Engineer: A phenylalanine on the target, Internalin from a Porticoccaceae bacterium, sits amid several side chains of our 63-residue minibinder.

The target sequence: MKLFTIGLTFLFLIGCERYQVTINERQIYAPEQLFTDYQIPDPGLNSCIKQAILDRSIKRAEGLRSINCSYAGISNLDGLKRFTGLTTINLANNNLTDIKALMFFGQLSRLDLSGNESVPCTDIEALRELLPSELVAPENCL

The starting binder: EKYTAAELRGNYRQNPEWFKRLARHKLGPAGARAAIAALERLTDDSLEFADIDEFFEYLLRRR

Modelled complex:
């Protein structure tokens, strides 16, 4: 029978898992549970999001507020909608063509799409209406 | 990737002014008013849409 003790005092005895218990496990505290319930098929975007979650110790999707995924070879934004709390997105210098997912981020205030030369400029104009001063557009849509 | 009506309504409820600005841009003022009214009457949260344009088109057909 194992006891968890939180706070200033602890004693240890625990079990068979890789990370979460030292089982002999007695943990002084339980491991932090990072947010992992998402699917991102694009490898560049997936690596960027995974790193941002680690760097900021994100426990819930809504807690991820800002990402810098420039120069990541990203061509597909599928799965990004999971992170509804995003306010700042840097996607500069990627290979994007379909950016309609970005229209669903209702808290978005800053967006960099420079260096994405194949994005339809009609979609950029929709984003300009939503982000009048904080959109950096692809150069061919200026 | 697809969006459910529940997700799109949730986005509207979280930031109505963002959604209204997008609707006005894509549909004009009258179209946006009609789309918002249809959104508020929508009851089937499981409907799926490929993008916001499909969703707005659907909403206008039900006005």
């Amino acid at each position: 029978m194992k006891l968890f003790t939180i706070g200033l005092t602890f004693l240890f005895l625990i079990g068979c898992e890789r990370y979460q218990v030292t089982i002999n496990e007695r943990q002084i505290y339980a491991p932090e549970q990072l947010f992992t319930d998402y699917q991102i098929p694009d490898p560049g975007l997936n690596s960027c999001i995974k790193q941002a979650i680690l760097d900021r110790s994100i426990k819930r999707a809504e807690g991820l507020r800002s990402i810098n995924c420039s120069y990541a070879g990203i061509s597909n934004l599928d799965g990004l909608k999971r992170f509804t709390g995003l306010t700042t997105i840097n996607l500069a210098n990627n290979n994007l063509t379909d950016i309609k997912a970005l229209m669903f981020f209702g808290q978005l205030s800053r967006l960099d799409l420079s260096g994405n030369e194949s994005v339809p400029c009609t979609d950029i104009e929709a984003l300009r209406e939503l982000l009048p001063s904080e959109l950096v557009a692809p150069e061919n849509c200026l | 990737e697809k969006y459910t009506a529940a997700e799109l309504r949730g986005n509207y409820r979280q930031n109505p002014e963002w959604f209204k600005r997008l609707a006005r841009h894509k549909l004009g003022p009258a179209g946006a008013r009609a789309a918002i009214a249809a959104l508020e009457r929508l009851t089937d949260d499981s409907l799926e849409f490929a993008d916001i344009d499909e969703f707005f088109e659907y909403l206008l057909r039900r006005r």

Analyst: That is target F104. Every verdict on binding comes from a predicted interface, so structures and outcomes alike are computed, not measured.

Engineer: The first round changes the binder's E to K at position 1 and R to G at position 21. E1, in a loop, touches target D78 and G79 and salt-bridges K81. R21, in helix 2, grazes target E129 and L130.

Analyst: Computed binding drops sharply, with no reliable pose. Repulsion from target K81 or a helix loosened by glycine could be responsible.

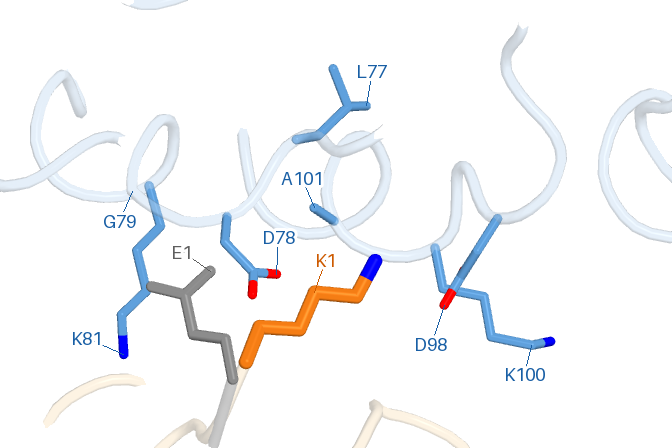
E to K at position 1, overlaid on the earlier pose, with the old side chain gray, the new orange, and target residues including D78 and K81 blue. The close-ups each come from a single predicted structure, whose polar contacts are dashed; the discussion ignores those that don't recur across predictions.

Engineer: What about R to I at position 21 alone?

Analyst: It underperforms badly in silico, and its placement is uncertain. Beta-branched isoleucine may suit this helical edge poorly.

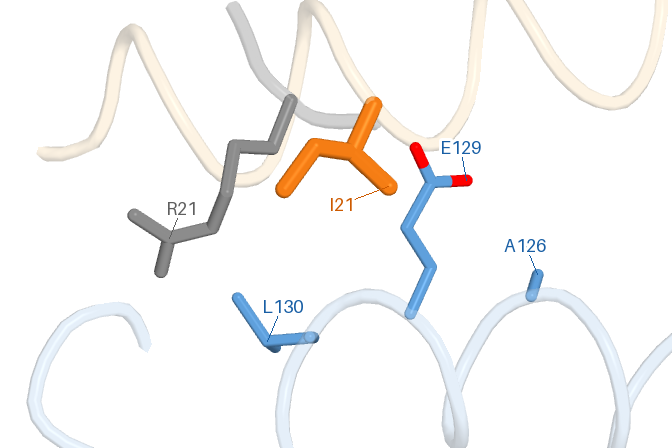
R to I at position 21, near target E129 and L130.

Engineer: And E to I at position 7, where helix 1 salt-bridges target K81?

Analyst: A far weaker binder is expected. No dependable pose emerges, plausibly because isoleucine cannot pair with lysine's charge.

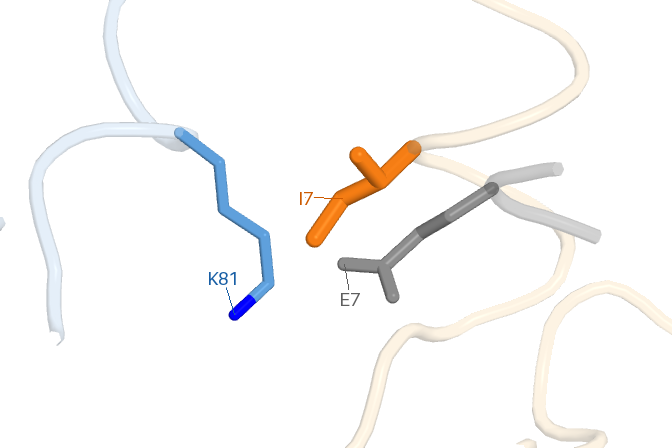
E to I at position 7, near target K81.

Engineer: R to K at position 21, beside target E129 and L130?

Analyst: Computed binding goes up, making this the best design so far. K21 rests against target L130 and binder H25 reaches target E125, though binder N15 loses a hydrogen bond. Lysine may fit better while preserving the charge.

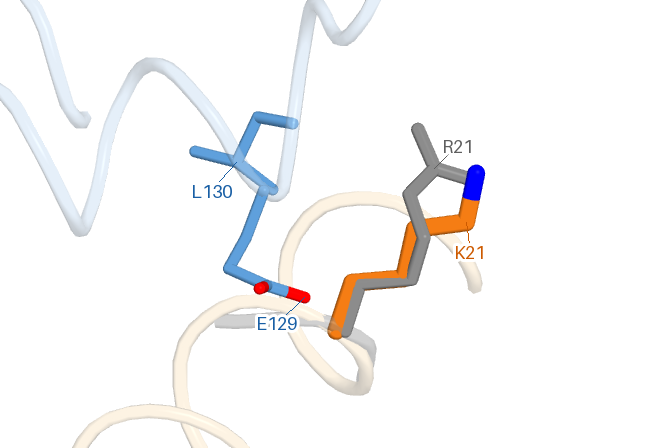
R to K at position 21, near target E129 and L130.

Engineer: Keeping K21, what about N to T at position 11? This helix 1 asparagine touches target F104 and hydrogen-bonds to its backbone.

Analyst: It underperforms heavily in silico. There is no trustworthy pose to explain why.

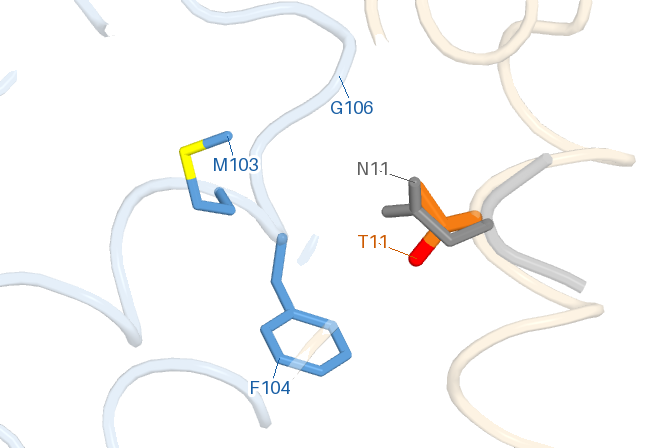
N to T at position 11, near target M103, F104 and G106.

Engineer: L to A at position 8, in helix 1, with I to F at position 52, in helix 4? Both old residues touch target F104.

Analyst: The pair outperforms the best design so far in silico and is carried forward. A8 has no steady target contact, while F52 covers target M103 and F104. Binder Y3 gains target A101, and binder N15 regains its hydrogen bond. Alanine may make room for the ring, but neither mutation can be credited alone.

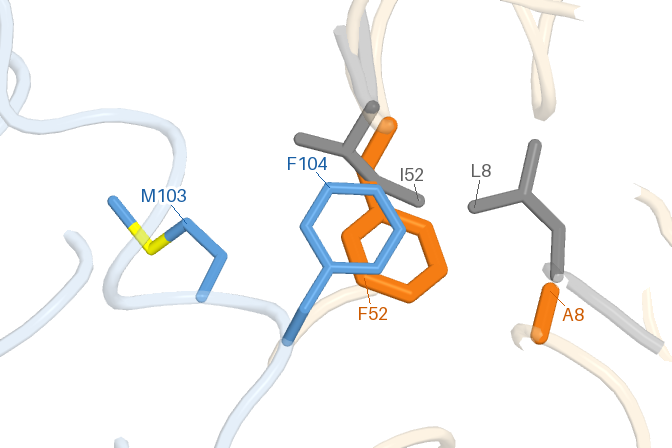
L to A at position 8 and I to F at position 52, near target M103 and F104.

Engineer: D to Q at position 51, a loop residue lying against target K100?

Analyst: Computed binding falls steeply. Q51 still touches target K100, but binder D53 loses its salt bridge there, and binder H25 leaves target E125. Removing negative charge near a lysine may hurt.

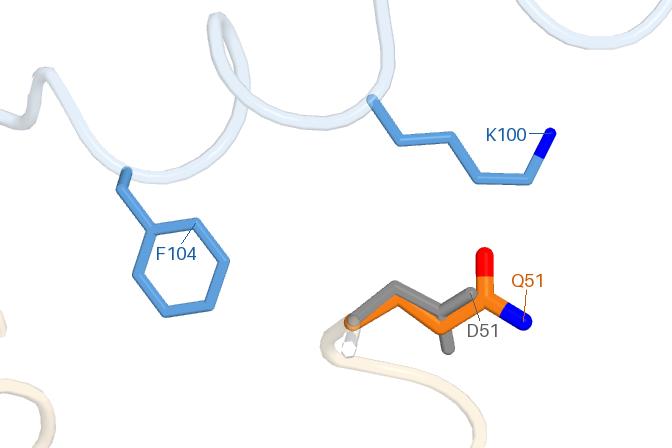
D to Q at position 51, near target K100 and F104.

Engineer: Y to F at position 3, in the loop contacting target K81, A101 and F104?

Analyst: This is expected to be a much weaker binder. F3 keeps target K81 and F104 but loses A101, and binder D53's salt bridge goes. The hydroxyl may help seat the ring.

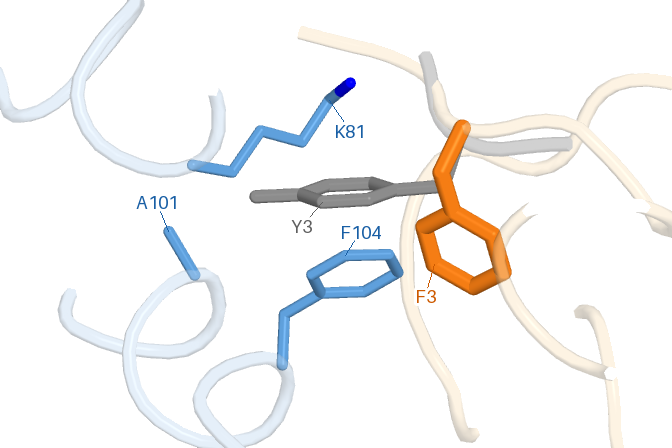
Y to F at position 3, near target K81, A101 and F104.

Engineer: Suppose that mutation comes with F to Y at position 52, the ring on target M103 and F104?

Analyst: Together they greatly underperform the best design so far in silico, without a credible pose. F3 already hurts alone, so Y52's share is unclear.

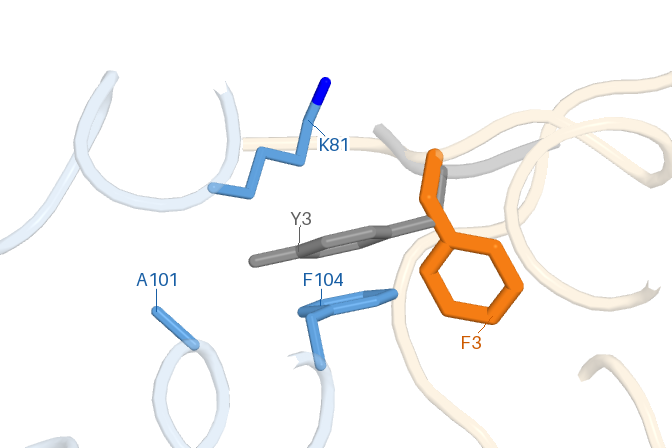
Y to F at position 3 in the double mutant, near target K81, A101 and F104.

Engineer: E to W at position 7, the partner of target K81?

Analyst: Computed binding plunges, and the pose is unresolved. As with isoleucine, hydrophobic bulk seems no substitute for the charge pair.

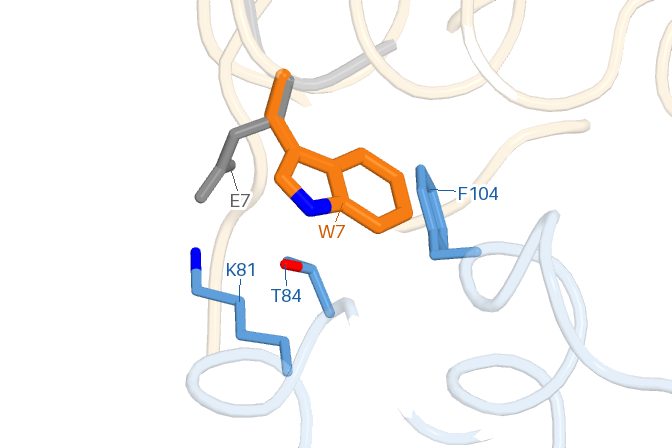
E to W at position 7, overlaid on the earlier pose near target K81, T84 and F104.

Engineer: L to E at position 22, where helix 2 meets target M103 and L130?

Analyst: The prediction is a far weaker binder with no settled placement. Burying a carboxylate against those nonpolar side chains is probably costly.

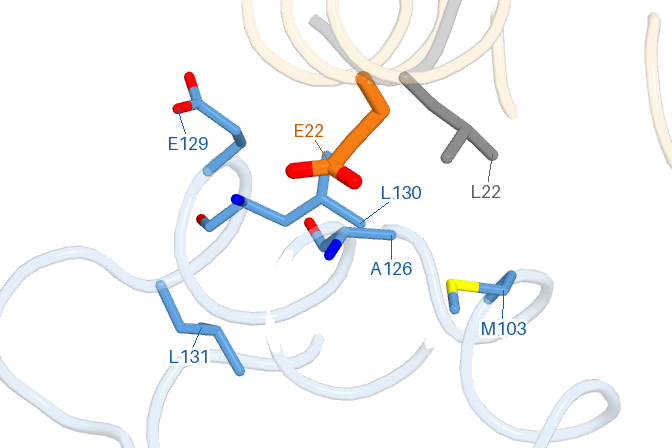
L to E at position 22, overlaid on the earlier pose near target M103 and L130.

Engineer: K to I at position 2, whose loop backbone hydrogen-bonds to target K81?

Analyst: In silico, it underperforms by a wide margin. That bond survives, binder E1 gains a salt bridge to target K81, and binder D53 loses its own to target K100. These contacts don't readily explain the drop.

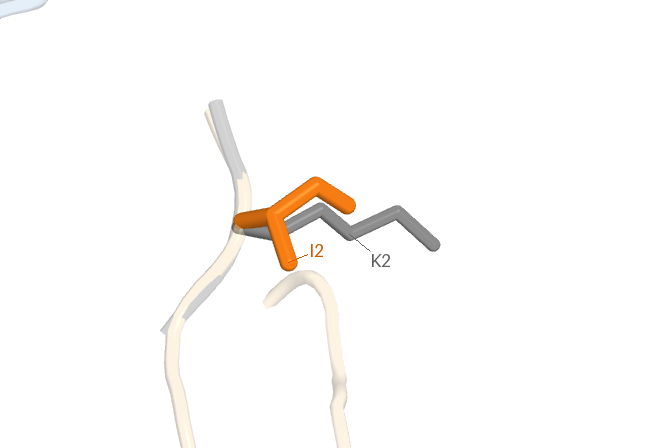
K to I at position 2, with no target residue close enough to draw.

Engineer: K to H at position 21, which now only brushes target E129 and L130?

Analyst: Computed binding goes far down, leaving no reliable pose. Histidine is mostly neutral, so this position may prefer a flexible, positive side chain.

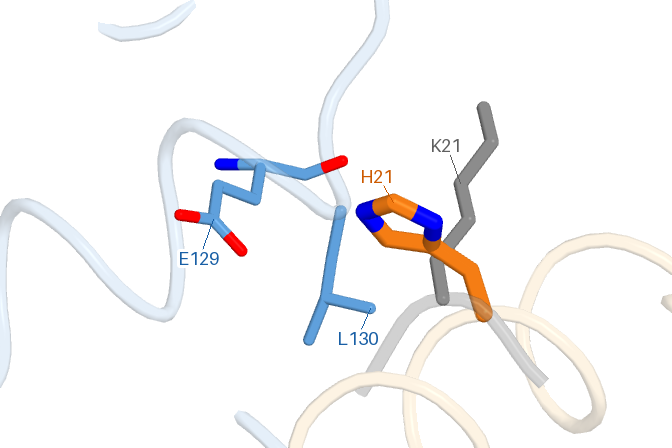
K to H at position 21, near target E129 and L130.

Engineer: E to M at position 1 with E to D at position 7? E1 contacts target D78, G79 and K81, and E7 salt-bridges that lysine.

Analyst: A much weaker binder is expected, its position uncertain. Aspartate may be too short, or methionine may disturb the terminal contacts; this round cannot separate them.

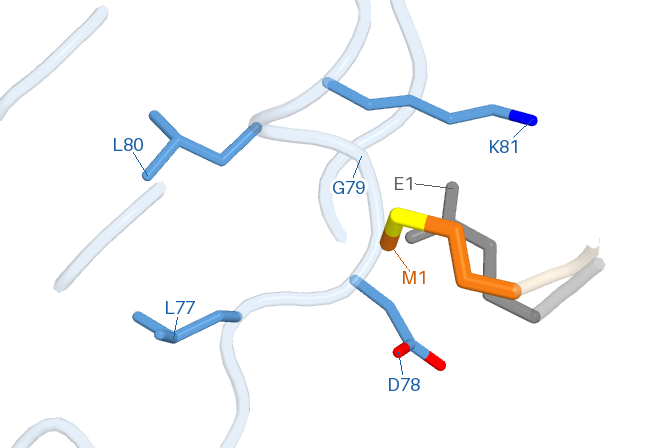
E to M at position 1, overlaid on the earlier pose near target D78, G79 and K81.

Engineer: N to I at position 15, a loop residue hydrogen-bonded to target G106's backbone?

Analyst: It underperforms severely in silico. No convincing pose appears, perhaps because isoleucine's side chain cannot hydrogen-bond.

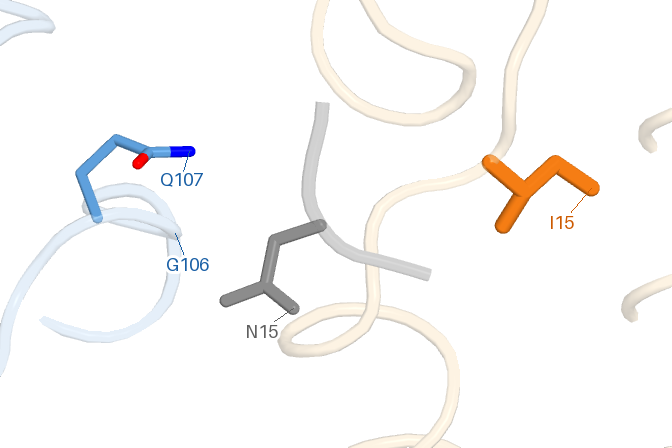
N to I at position 15, overlaid on the earlier pose near target G106 and Q107.

Engineer: N to T at position 11, now alongside A8 and F52? Here N11 only hydrogen-bonds to target F104's backbone.

Analyst: Computed binding rises, and the mutation stays. T11 keeps that bond and also nestles against target F104. Binder Q14 gains packing and a hydrogen bond with target G106, while binder D53's salt bridge disappears. Since this mutation fares badly with L8 and I52, repacking around target F104 probably accommodates threonine.

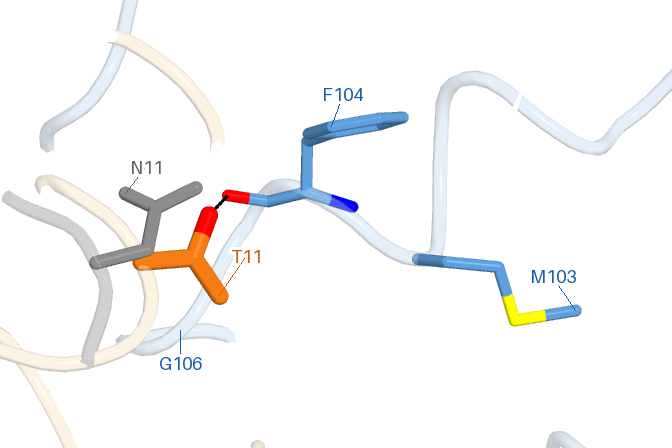
N to T at position 11, beside target M103, F104 and G106.

Engineer: Which design is best overall?

Analyst: The one carrying A8, T11, K21 and F52, expected to be a far stronger binder than the start, with a confidently predicted interface: EKYTAAEARGTYRQNPEWFKKLARHKLGPAGARAAIAALERLTDDSLEFADFDEFFEYLLRRR

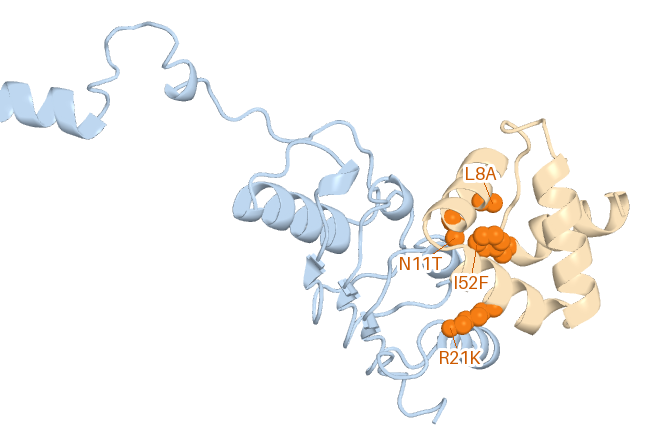
The final complex, with the target pale blue, the binder pale orange, and side chains differing from the start as orange spheres.

Engineer: So what does this target want?

Analyst: The predictions favor nonpolar cover over target M103, F104 and L130, supplied by binder Y3, L22, F52 and the never-mutated W18. Beside that patch, polar binder residues T11, Q14 and N15 hydrogen-bond to the target backbone at F104 and G106. At the rim, they favor binder E7 facing target K81, binder D51 beside target K100, and lysines at binder positions 2 and 21. Binder D53's salt bridge appears dispensable, since the best design lacks it.

They disfavor a carboxylate at binder position 22, hydrophobic replacements at 2, 7, 15 or 21, and removing Y3's hydroxyl. Threonine at 11 is favored only with the A8 and F52 pair, so the side chains surrounding target F104 are best chosen together.